Side-chain replacements in a minibinder against an actinomycete Asp/Glu/hydantoin racemase

Target, an Asp/Glu/hydantoin racemase from Actinomycetes: MRIGVIRVVTTDDREQLDAHGRVIREELGVDTVSRCLPDQPDGVHDDATFALASAKVADLAARMEREDGVDALLVSCAADPGLALARAAVGVPVVGAGEAAARRALELGSKVGVLDLTTRTPDSVTSVLGPALVAALVPEGVRRTHDLRTDAGLAASVRAAERLVAMGADTLMFACTGMTTIGLAARLTDRVGVPVVDAVRAGARAAVRAAEGAAEGPARG

Starting binder, 64 residues: QRTEEEALRAFKEMFKILKILKENGLDEYIEEFAARFKKFIKKLNGYSGFSYWFDKIEKLLKAR

Co-folded model of the target and the binder:
């Protein structure tokens, strides 16, 4: 089994490119191929960068289906840019990290708090959560994934998580994929006592399940 | 199957992307992506909303 990982930031740094794929290989024991969008140096952080990324995902998805021998694709961004276009463009399953994280959060609880790096929760997440969405918070002083590697950034993330639980959340999720390599979800779970969903891991598990379902076919007769 | 619902979501996403690009003054991308979207829309030919969304996208591209 091979999962294709679509990164929504342009990078020539092999470690950055493979960061999500490495976690998936190590934790799920499946092969991965990672590719990034062209001309997306700043990733996705506002409407303009979302639209630019969204316009390019389907072409990359089609290329990876044609060239990389993938059994499913993961759009590894919680904003799920271009997910509908990619699903319409390819025959293999396409999973969005945001949509998958939101669905996983609903399996774990009924009152979901969102931790994000921006104040705008992705539409794909709010559409799945619906009335289960309690609130979305940005950790104080955290603007980039790098800030979360500091003691101050971790402390701010714990405070944001505690506030979401105090507001009634019984489950938390990240609407950002940058925390995957530092295991922030597990650290927060230990501190606040509710499940915390990592978007890359939720997306990867959903992609593996979708690939397994496609390989078995609809009929077992 | 690639359902009518999935095709509708794809049409709406294409129009939304082009509209956002235009509203943000990113005109340099509009013609490139519109050409890709027109090619892609033809793969969805046979869906009941095809001509409606094709016309909406054409109108958006001609408005300057």
């Amino acid at each position: 089994m091979r999962i294709g990982v679509i990164r929504v930031v342009t990078t020539d740094d092999r470690e950055q490119l493979d960061a999500h794929g490495r976690v998936i290989r190590e934790e799920l024991g499946v092969d991965t191929v990672s590719r990034c969008l062209p001309d997306q140096p700043d990733g996705v952080h506002d409407d303009a960068t979302f639209a630019l990324a969204s316009a390019k995902v389907a072409d990359l998805a089609a290329r990876m289906e044609r060239e990389d021998g993938v059994d499913a694709l993961l759009v590894s961004c919680a904003a799920d840019p271009g997910l509908a276009l990619a699903r319409a463009a390819v025959g293999v399953p396409v999973v969005g990290a945001g949509e998958a994280a939101a669905r996983r959060a609903l399996e774990l609880g009924s009152k979901v708090g969102v931790l994000d790096l921006t104040t705008r929760t992705p539409d794909s997440v709010t559409s799945v959560l619906g009335p289960a969405l309690v609130a979305a918070l940005v950790p104080e002083g955290v603007r980039r994934t790098h800030d979360l590697r500091t003691d101050a950034g971790l402390a701010a993330s714990v405070r944001a998580a505690e506030r979401l639980v105090a507001m009634g959340a019984d489950t938390l999720m990240f609407a950002c994929t940058g925390m995957t390599t530092i295991g922030l979800a597990a650290r927060l779970t230990d501190r606040v006592g509710v499940p915390v969903v990592d978007a890359v891991r939720a997306g990867a598990r959903a992609a593996v399940r979708a690939a397994e379902g496609a390989a078995e076919g609809p009929a077992r007769g | 199957q690639r359902t009518e619902e999935e095709a509708l979501r794809a049409f709406k996403e294409m129009f939304k992307i082009l509209k956002i690009l235009k509203e943000n003054g990113l005109d340099e991308y509009i013609e490139e992506f519109a050409a890709r979207f027109k090619k892609f829309i033809k793969k969805l030919n046979g869906y009941s909303g095809f001509s409606y969304w094709f016309d909406k996208i054409e109108k958006l591209l001609k408005a300057r």

The site was a largely helical target surface, with one stretch running from Asp47 to Asp59, another from the loop residue Gly82 to Ala89, and Asp123 nearby. Alanines and two leucines, Leu52 and Leu85, made much of it nonpolar. The binder faced it with its first two helices. All structures, and all gains or losses in binding, were computed rather than measured. Each round made replacements in the reference, the best binder so far, and was compared with it.

Round 1 combined L21I, L26W, F37W and F40W. Binder Leu21 had touched target Ala51 and Leu52, Leu26 had grazed Ala48, and the phenylalanines had covered Ala55, Leu85, Ala88 and Ala89. Predicted binding fell sharply. Binder Trp26 and Trp40 made contact, but Ile21 nearly withdrew and Trp37 found no stable partner, suggesting that the larger rings disturbed the fit.

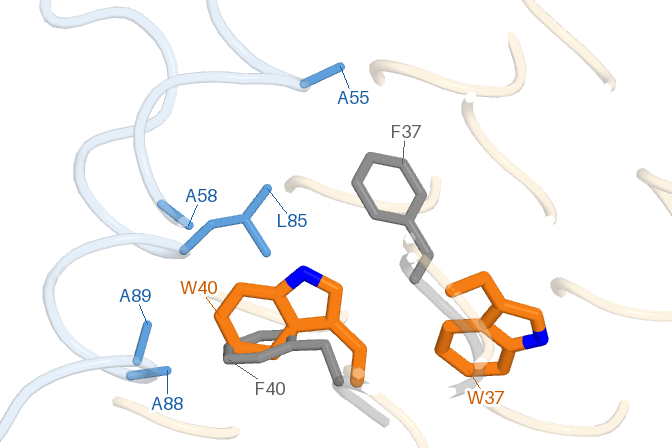
F40W and F37W are shown near target Ala55, Leu85 and Ala88, with old side chains gray, new ones orange and target residues blue. In every panel, a dashed line is a polar contact in that particular model; some don't hold up in repeat predictions, and the text doesn't count them.

Round 2 introduced R2Y and I20K. Binder Arg2 had hydrogen-bonded to the backbone of target Ala88, and Ile20 had rested against Asp47 and Ala51. The predicted interaction was far weaker than that of the reference. No reliable complex was modelled, leaving the cause unresolved.

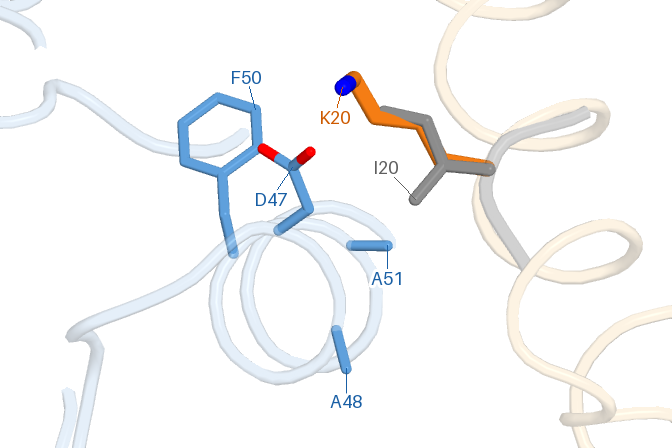
I20K is shown with target Asp47, Ala48, Phe50 and Ala51.

Round 3 examined E13Y, N24D, L26F and Y29E. Binder Glu13 had lain against target Gly82, Ala84 and Leu85, hydrogen-bonding to the backbone of the latter two. Asn24 and Leu26 had brushed Ala48, and Tyr29 had covered Leu52. Computed binding was greatly diminished, and the binder's placement was uncertain. Tyrosine probably could not reproduce the glutamate's backbone bonds, although the other replacements may have contributed.

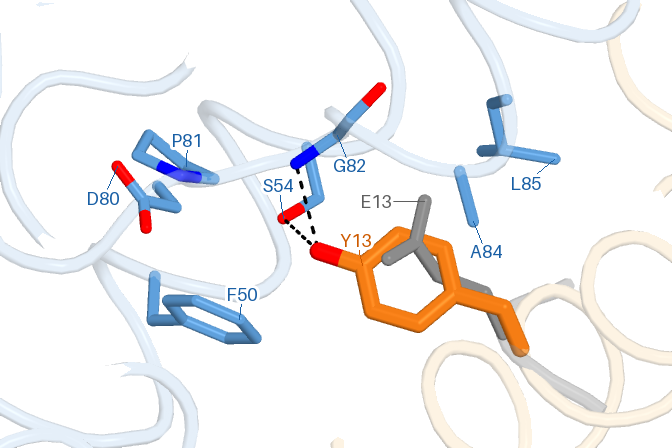
E13Y is shown with target Gly82, Ala84, Leu85 and nearby residues.

Round 4 made I20T, K22A, R36K and F40L. Binder Ile20 had met target Asp47 and Ala51, Lys22 had no regular partner, Arg36 had formed a salt bridge with Asp59, and Phe40 had covered Leu85, Ala88 and Ala89. The set appeared beneficial to predicted binding and became the reference. Binder Thr20 and Lys36 preserved the earlier contacts, while Leu40 gave up Ala88. Smaller side chains may have seated more easily, but none could be credited individually.

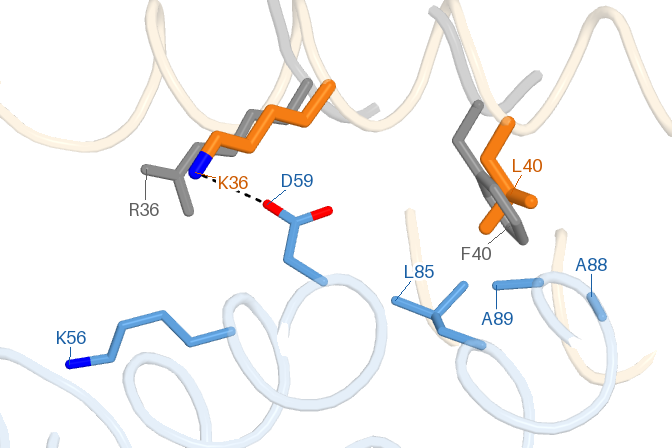
F40L and R36K are shown with target Asp59, Leu85, Ala88 and Ala89.

Round 5 paired I17L, in a residue resting on target Ala51, Ser54 and Ala55, with L26K, in a loop residue now covering Ala48 and Leu52. Predicted binding dropped steeply. Binder Leu17 traded Ala55 for Phe50, Lys26 lost Ala48, and Glu13 lost part of its hold, including the bond to Leu85. The altered branching at position 17 may have shifted the first helix.

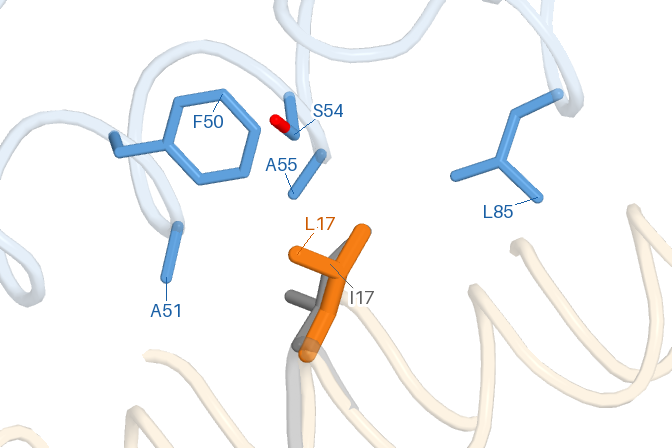
I17L is shown with target Phe50, Ala51, Ser54 and Ala55.

Round 6 introduced L21S, L26P, L40H and L44V. Binder Leu21 and Leu26 had flanked target Leu52, Leu40 had met Leu85 and Ala89, and Leu44 had no lasting contact. This variant was predicted to bind much more weakly than the reference. It had no dependable docked structure, plausibly because nonpolar cover was removed from both target leucines.

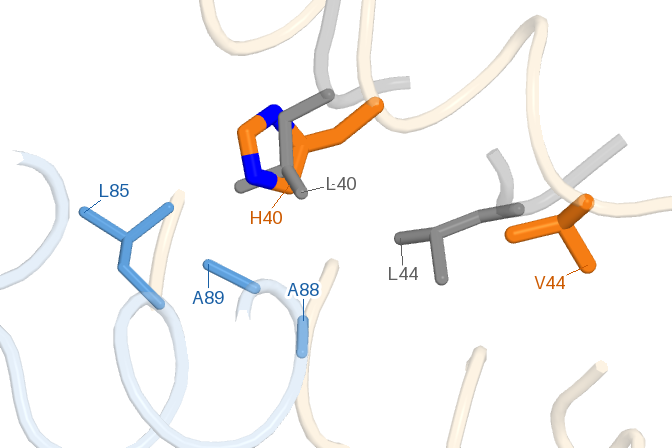
L40H and L44V are shown with target Leu85, Ala88 and Ala89.

Round 7 examined A10I and L26F. Binder Ala10 had lightly touched target Ala84, Leu85 and Ala88, while Leu26 had lain against Ala48 and Leu52. Modelled binding was strongly reduced. Binder Ile10 reached Ala84, but Phe26 only skimmed its partners, Ile17 left Ala51, and Glu13 lost its bond to Leu85. The added bulk may have propped the first helix away.

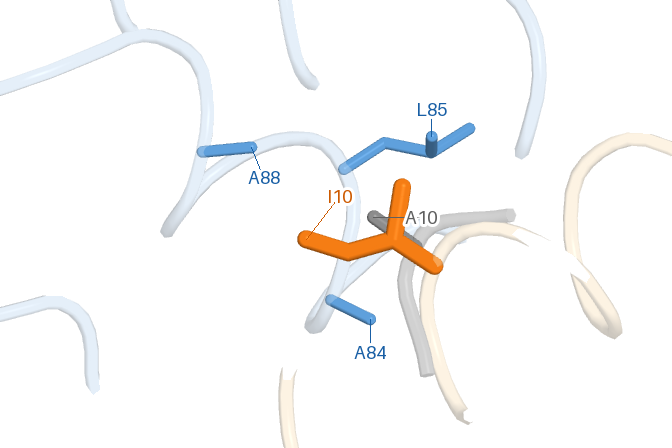
A10I is shown with target Ala84, Leu85 and Ala88.

Round 8 combined E4P, F11M, F15V and Y29D. Of these binder residues, only Tyr29 had consistently touched the target, at Leu52. The combination appeared detrimental to predicted binding. Binder Asp29 still met Leu52, but Ile17 lost Ala51 and Leu26 lost Ala48. A carboxylate probably suited the leucine poorly, and the other replacements may have disturbed the fold.

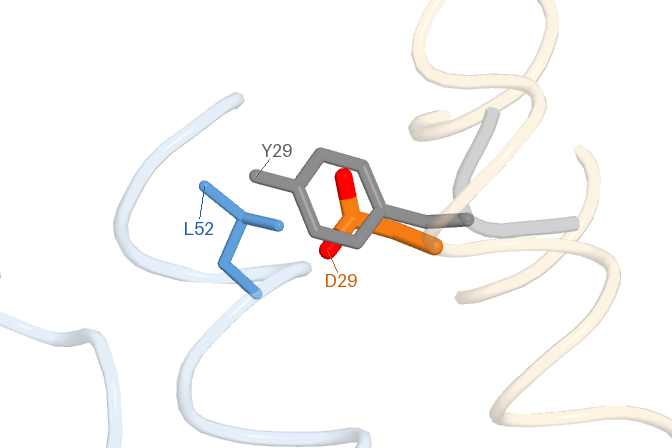
Y29D is shown with target Leu52.

Round 9 made K43R and L44I in the second helix, where binder Lys43 had grazed target Ala89 and Leu44 had no stable partner. Predicted binding stayed about level, and the reference stood. Binder Arg43 hydrogen-bonded to the Ala89 backbone and Ile44 brushed Ala88, but these peripheral contacts seemed to add little.

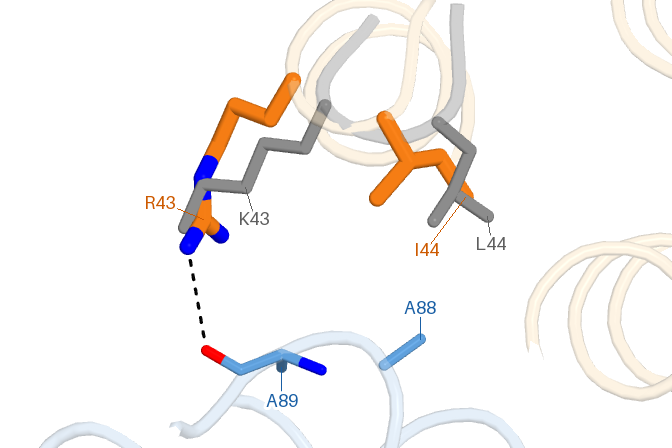
K43R and L44I are shown with target Ala88 and Ala89.

Round 10 introduced I17T, L21Q, F33Y and F37G. Together, the original binder residues had covered target Ala51, Leu52, Ser54, Ala55, Lys56 and Leu85. The computed interaction was far weaker than that of the reference, and no trustworthy arrangement emerged. Stripping so much hydrophobic surface from the middle of the interface was a likely cause.

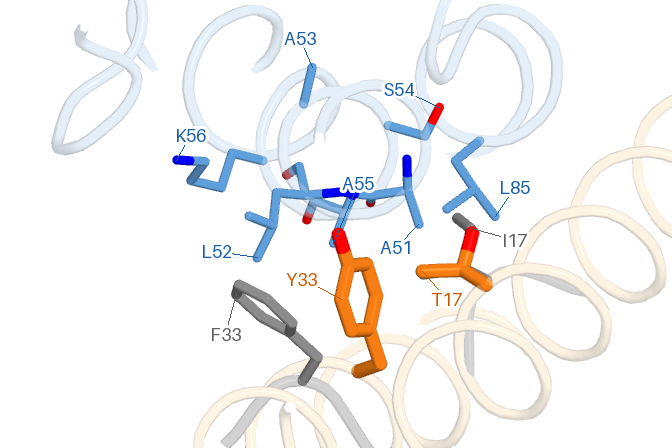
F33Y and I17T are shown near target Ala51, Leu52, Ala55 and Lys56, with the variant laid onto the earlier design's pose.

Round 11 examined K36M, at the binder's salt bridge to target Asp59, and N45A, in a loop with no regular target contact. Predicted binding was essentially unaffected, so neither was kept. Binder Met36 leaned against Asp59, and Lys43 gained a bond to the Ala89 backbone. The salt bridge thus seemed dispensable.

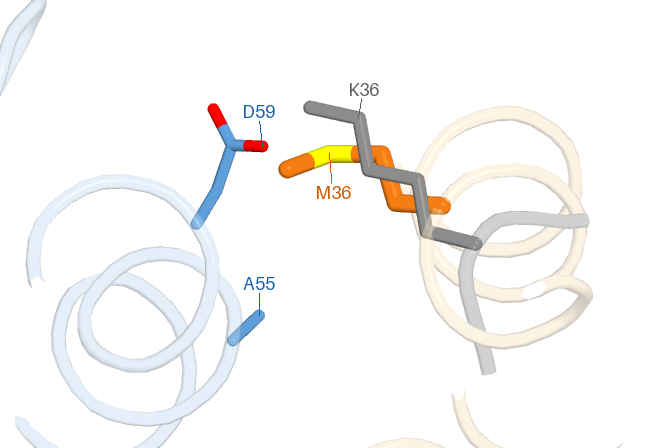
K36M is shown with target Ala55 and Asp59.

Round 12 combined R2I, R9A, K16S and F33Y. Binder Arg2 had bonded to target Ala88, Arg9 had sat near the like-charged Arg87, Lys16 had paired with Asp123, and Phe33 had covered Ala55 and Lys56. The set appeared inconsequential for predicted binding and was not retained. Binder Ile2 still touched Ala88, and Tyr33 bonded to the Leu52 backbone. Losing the Asp123 salt bridge may have offset relief of the repulsion with Arg87.

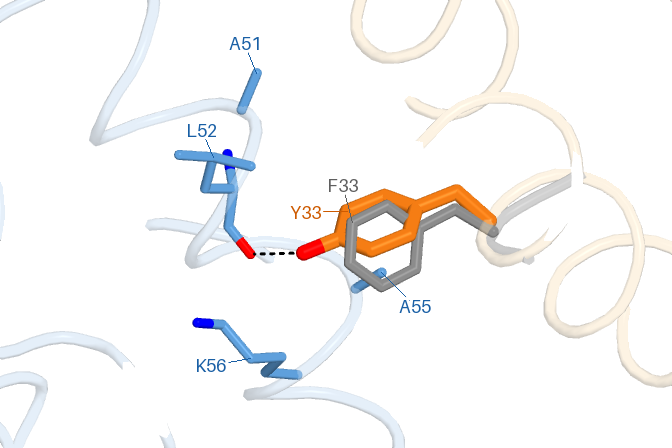
F33Y is shown with target Ala51, Leu52, Ala55 and Lys56.

Round 13 paired M14A, in a residue touching target Leu85, with F33Y, in the ring over Ala55 and Lys56. Predicted binding rose, and this became the reference. Both binder positions kept their partners, and Glu13 gained a hydrogen bond to the Leu83 backbone. The small Ala14 may have allowed a closer approach, although its effect was not separated from that of Tyr33.

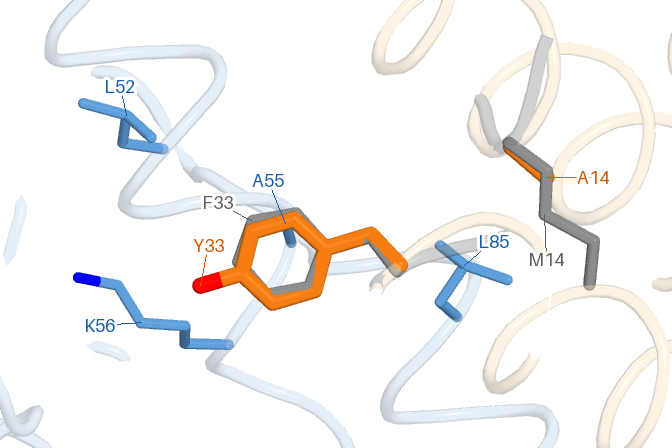
F33Y and M14A are shown with target Leu52, Ala55, Lys56 and Leu85.

Round 14 introduced F37I and L40A. Binder Phe37 had touched target Ala55 and Leu85, and Leu40 had touched Leu85 and Ala89. The predicted interaction roughly matched that of the reference, which was retained. Only the contact of binder Ile37 with Ala55 survived, suggesting that bulk here was not essential.

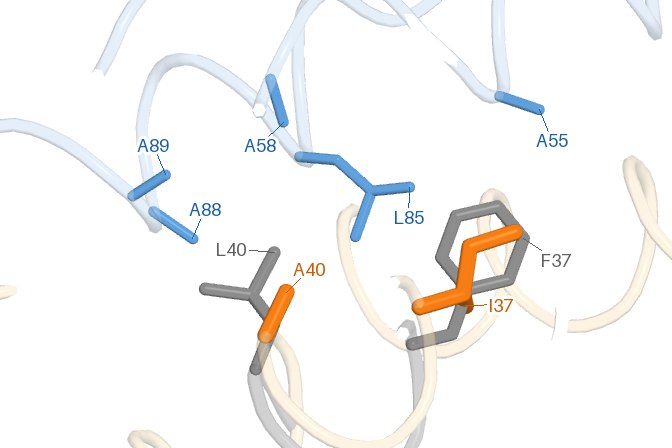
F37I and L40A are shown with target Ala55, Leu85 and Ala89.

Round 15 examined E13Q and Y33Q. Binder Glu13 had bonded to the backbone of target Leu83, Ala84 and Leu85, and Tyr33 had covered Ala55 and Lys56. Computed binding was little changed, and the reference stood. Binder Gln33 kept only Ala55, while Gln13 preserved all the backbone bonds, implying that hydrogen bonding mattered more there than charge.

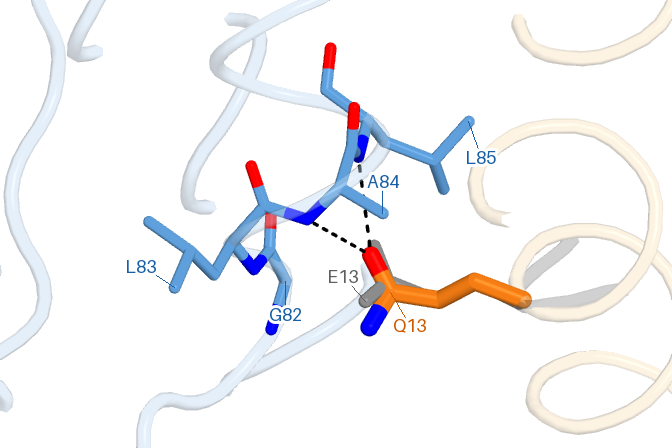
E13Q is shown with target Gly82, Leu83, Ala84 and Leu85.

Round 16 made R2I and G49E, both in binder loops. Arg2 had by then bonded to the backbone of target Arg87, Ala88 and Val90, whereas Gly49 had no lasting contact. The pair appeared favorable for predicted binding and became the reference. Binder Ile2 kept only nonpolar contact with Ala88, and Glu49 gained no partner, so the contacts did not explain the gain.

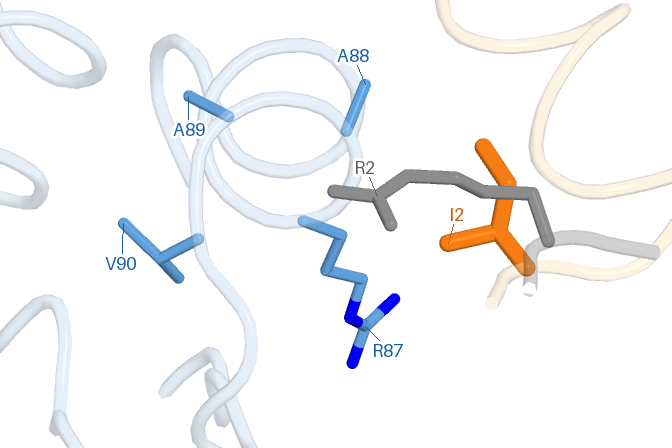
R2I is shown with target Arg87, Ala88, Ala89 and Val90.

Round 17 paired E13Q, at the backbone-bonding position, with I41G, in a second-helix residue that had grazed target Leu85. Predicted binding fell markedly. Binder Gln13 lacked the bond to Leu83, and Ala10 left Ala84. Since glutamine had been tolerated in round 15, the likelier cause was Gly41, which could have weakened the helix and the binder's core.

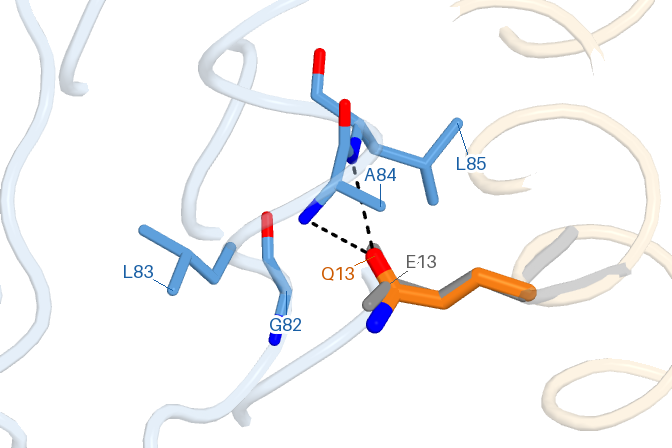
E13Q is shown beside target Gly82 through Leu85.

Round 18 introduced A14G and L26M. Binder Ala14 had touched target Leu85, and Leu26 had covered Ala48 and Leu52. The predicted interaction was weaker than that of the reference. Binder Met26 kept both partners, but Gly14 hardly reached Leu85, Ile17 lost Ala51 and Asn24 lost Ala48. Glycine may have removed a useful methyl group and loosened the helix.

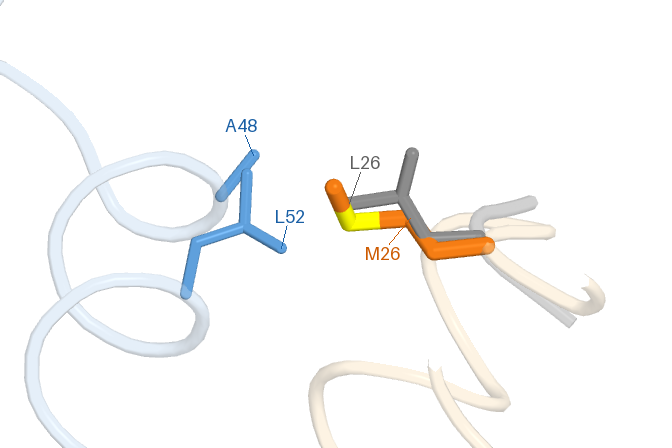
L26M is shown with target Ala48 and Leu52.

The best design came from round 16 and carried R2I, M14A, I20T, K22A, F33Y, R36K, F40L and G49E. It had a confidently modelled interface and was predicted to bind far better than the starting binder.

Final binder: QITEEEALRAFKEAFKILKTLAENGLDEYIEEYAAKFKKLIKKLNGYSEFSYWFDKIEKLLKAR

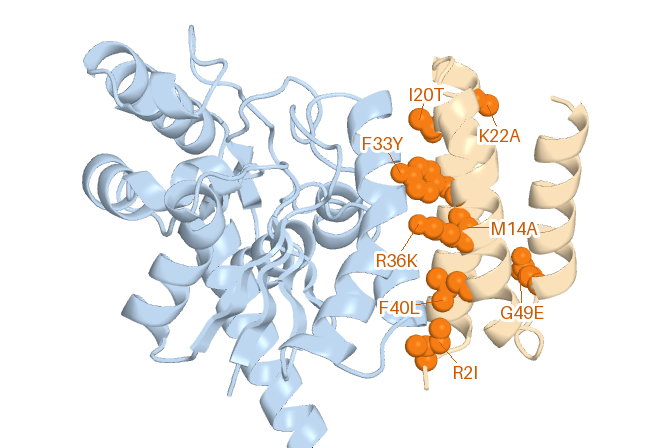
The final complex is shown with the target pale blue, the binder pale orange and side chains that differ from the start as orange spheres.

Overall, the predictions favored compact side chains against this alanine-rich surface, with most evidence coming from combined replacements. They favored glutamate, or possibly glutamine, at binder position 13 to bond with the backbone of target Leu83 through Leu85, flanked by alanines at 10 and 14. Binder Ile17, Leu21, Leu26 and Tyr29 supplied nonpolar cover from target Ala48 to Ala55, and every variant altering one of them was predicted to bind less well.

The best design also had isoleucine at binder position 2, threonine at 20 and tyrosine at 33. Positions 37 and 40 tolerated smaller nonpolar residues, and the salt bridges to target Asp59 and Asp123 seemed optional. The predictions argued against added bulk at binder positions 10, 13, 26, 37 and 40, against polar residues replacing the cover over target Ala51 and Leu52, and against glycine in the interface helices.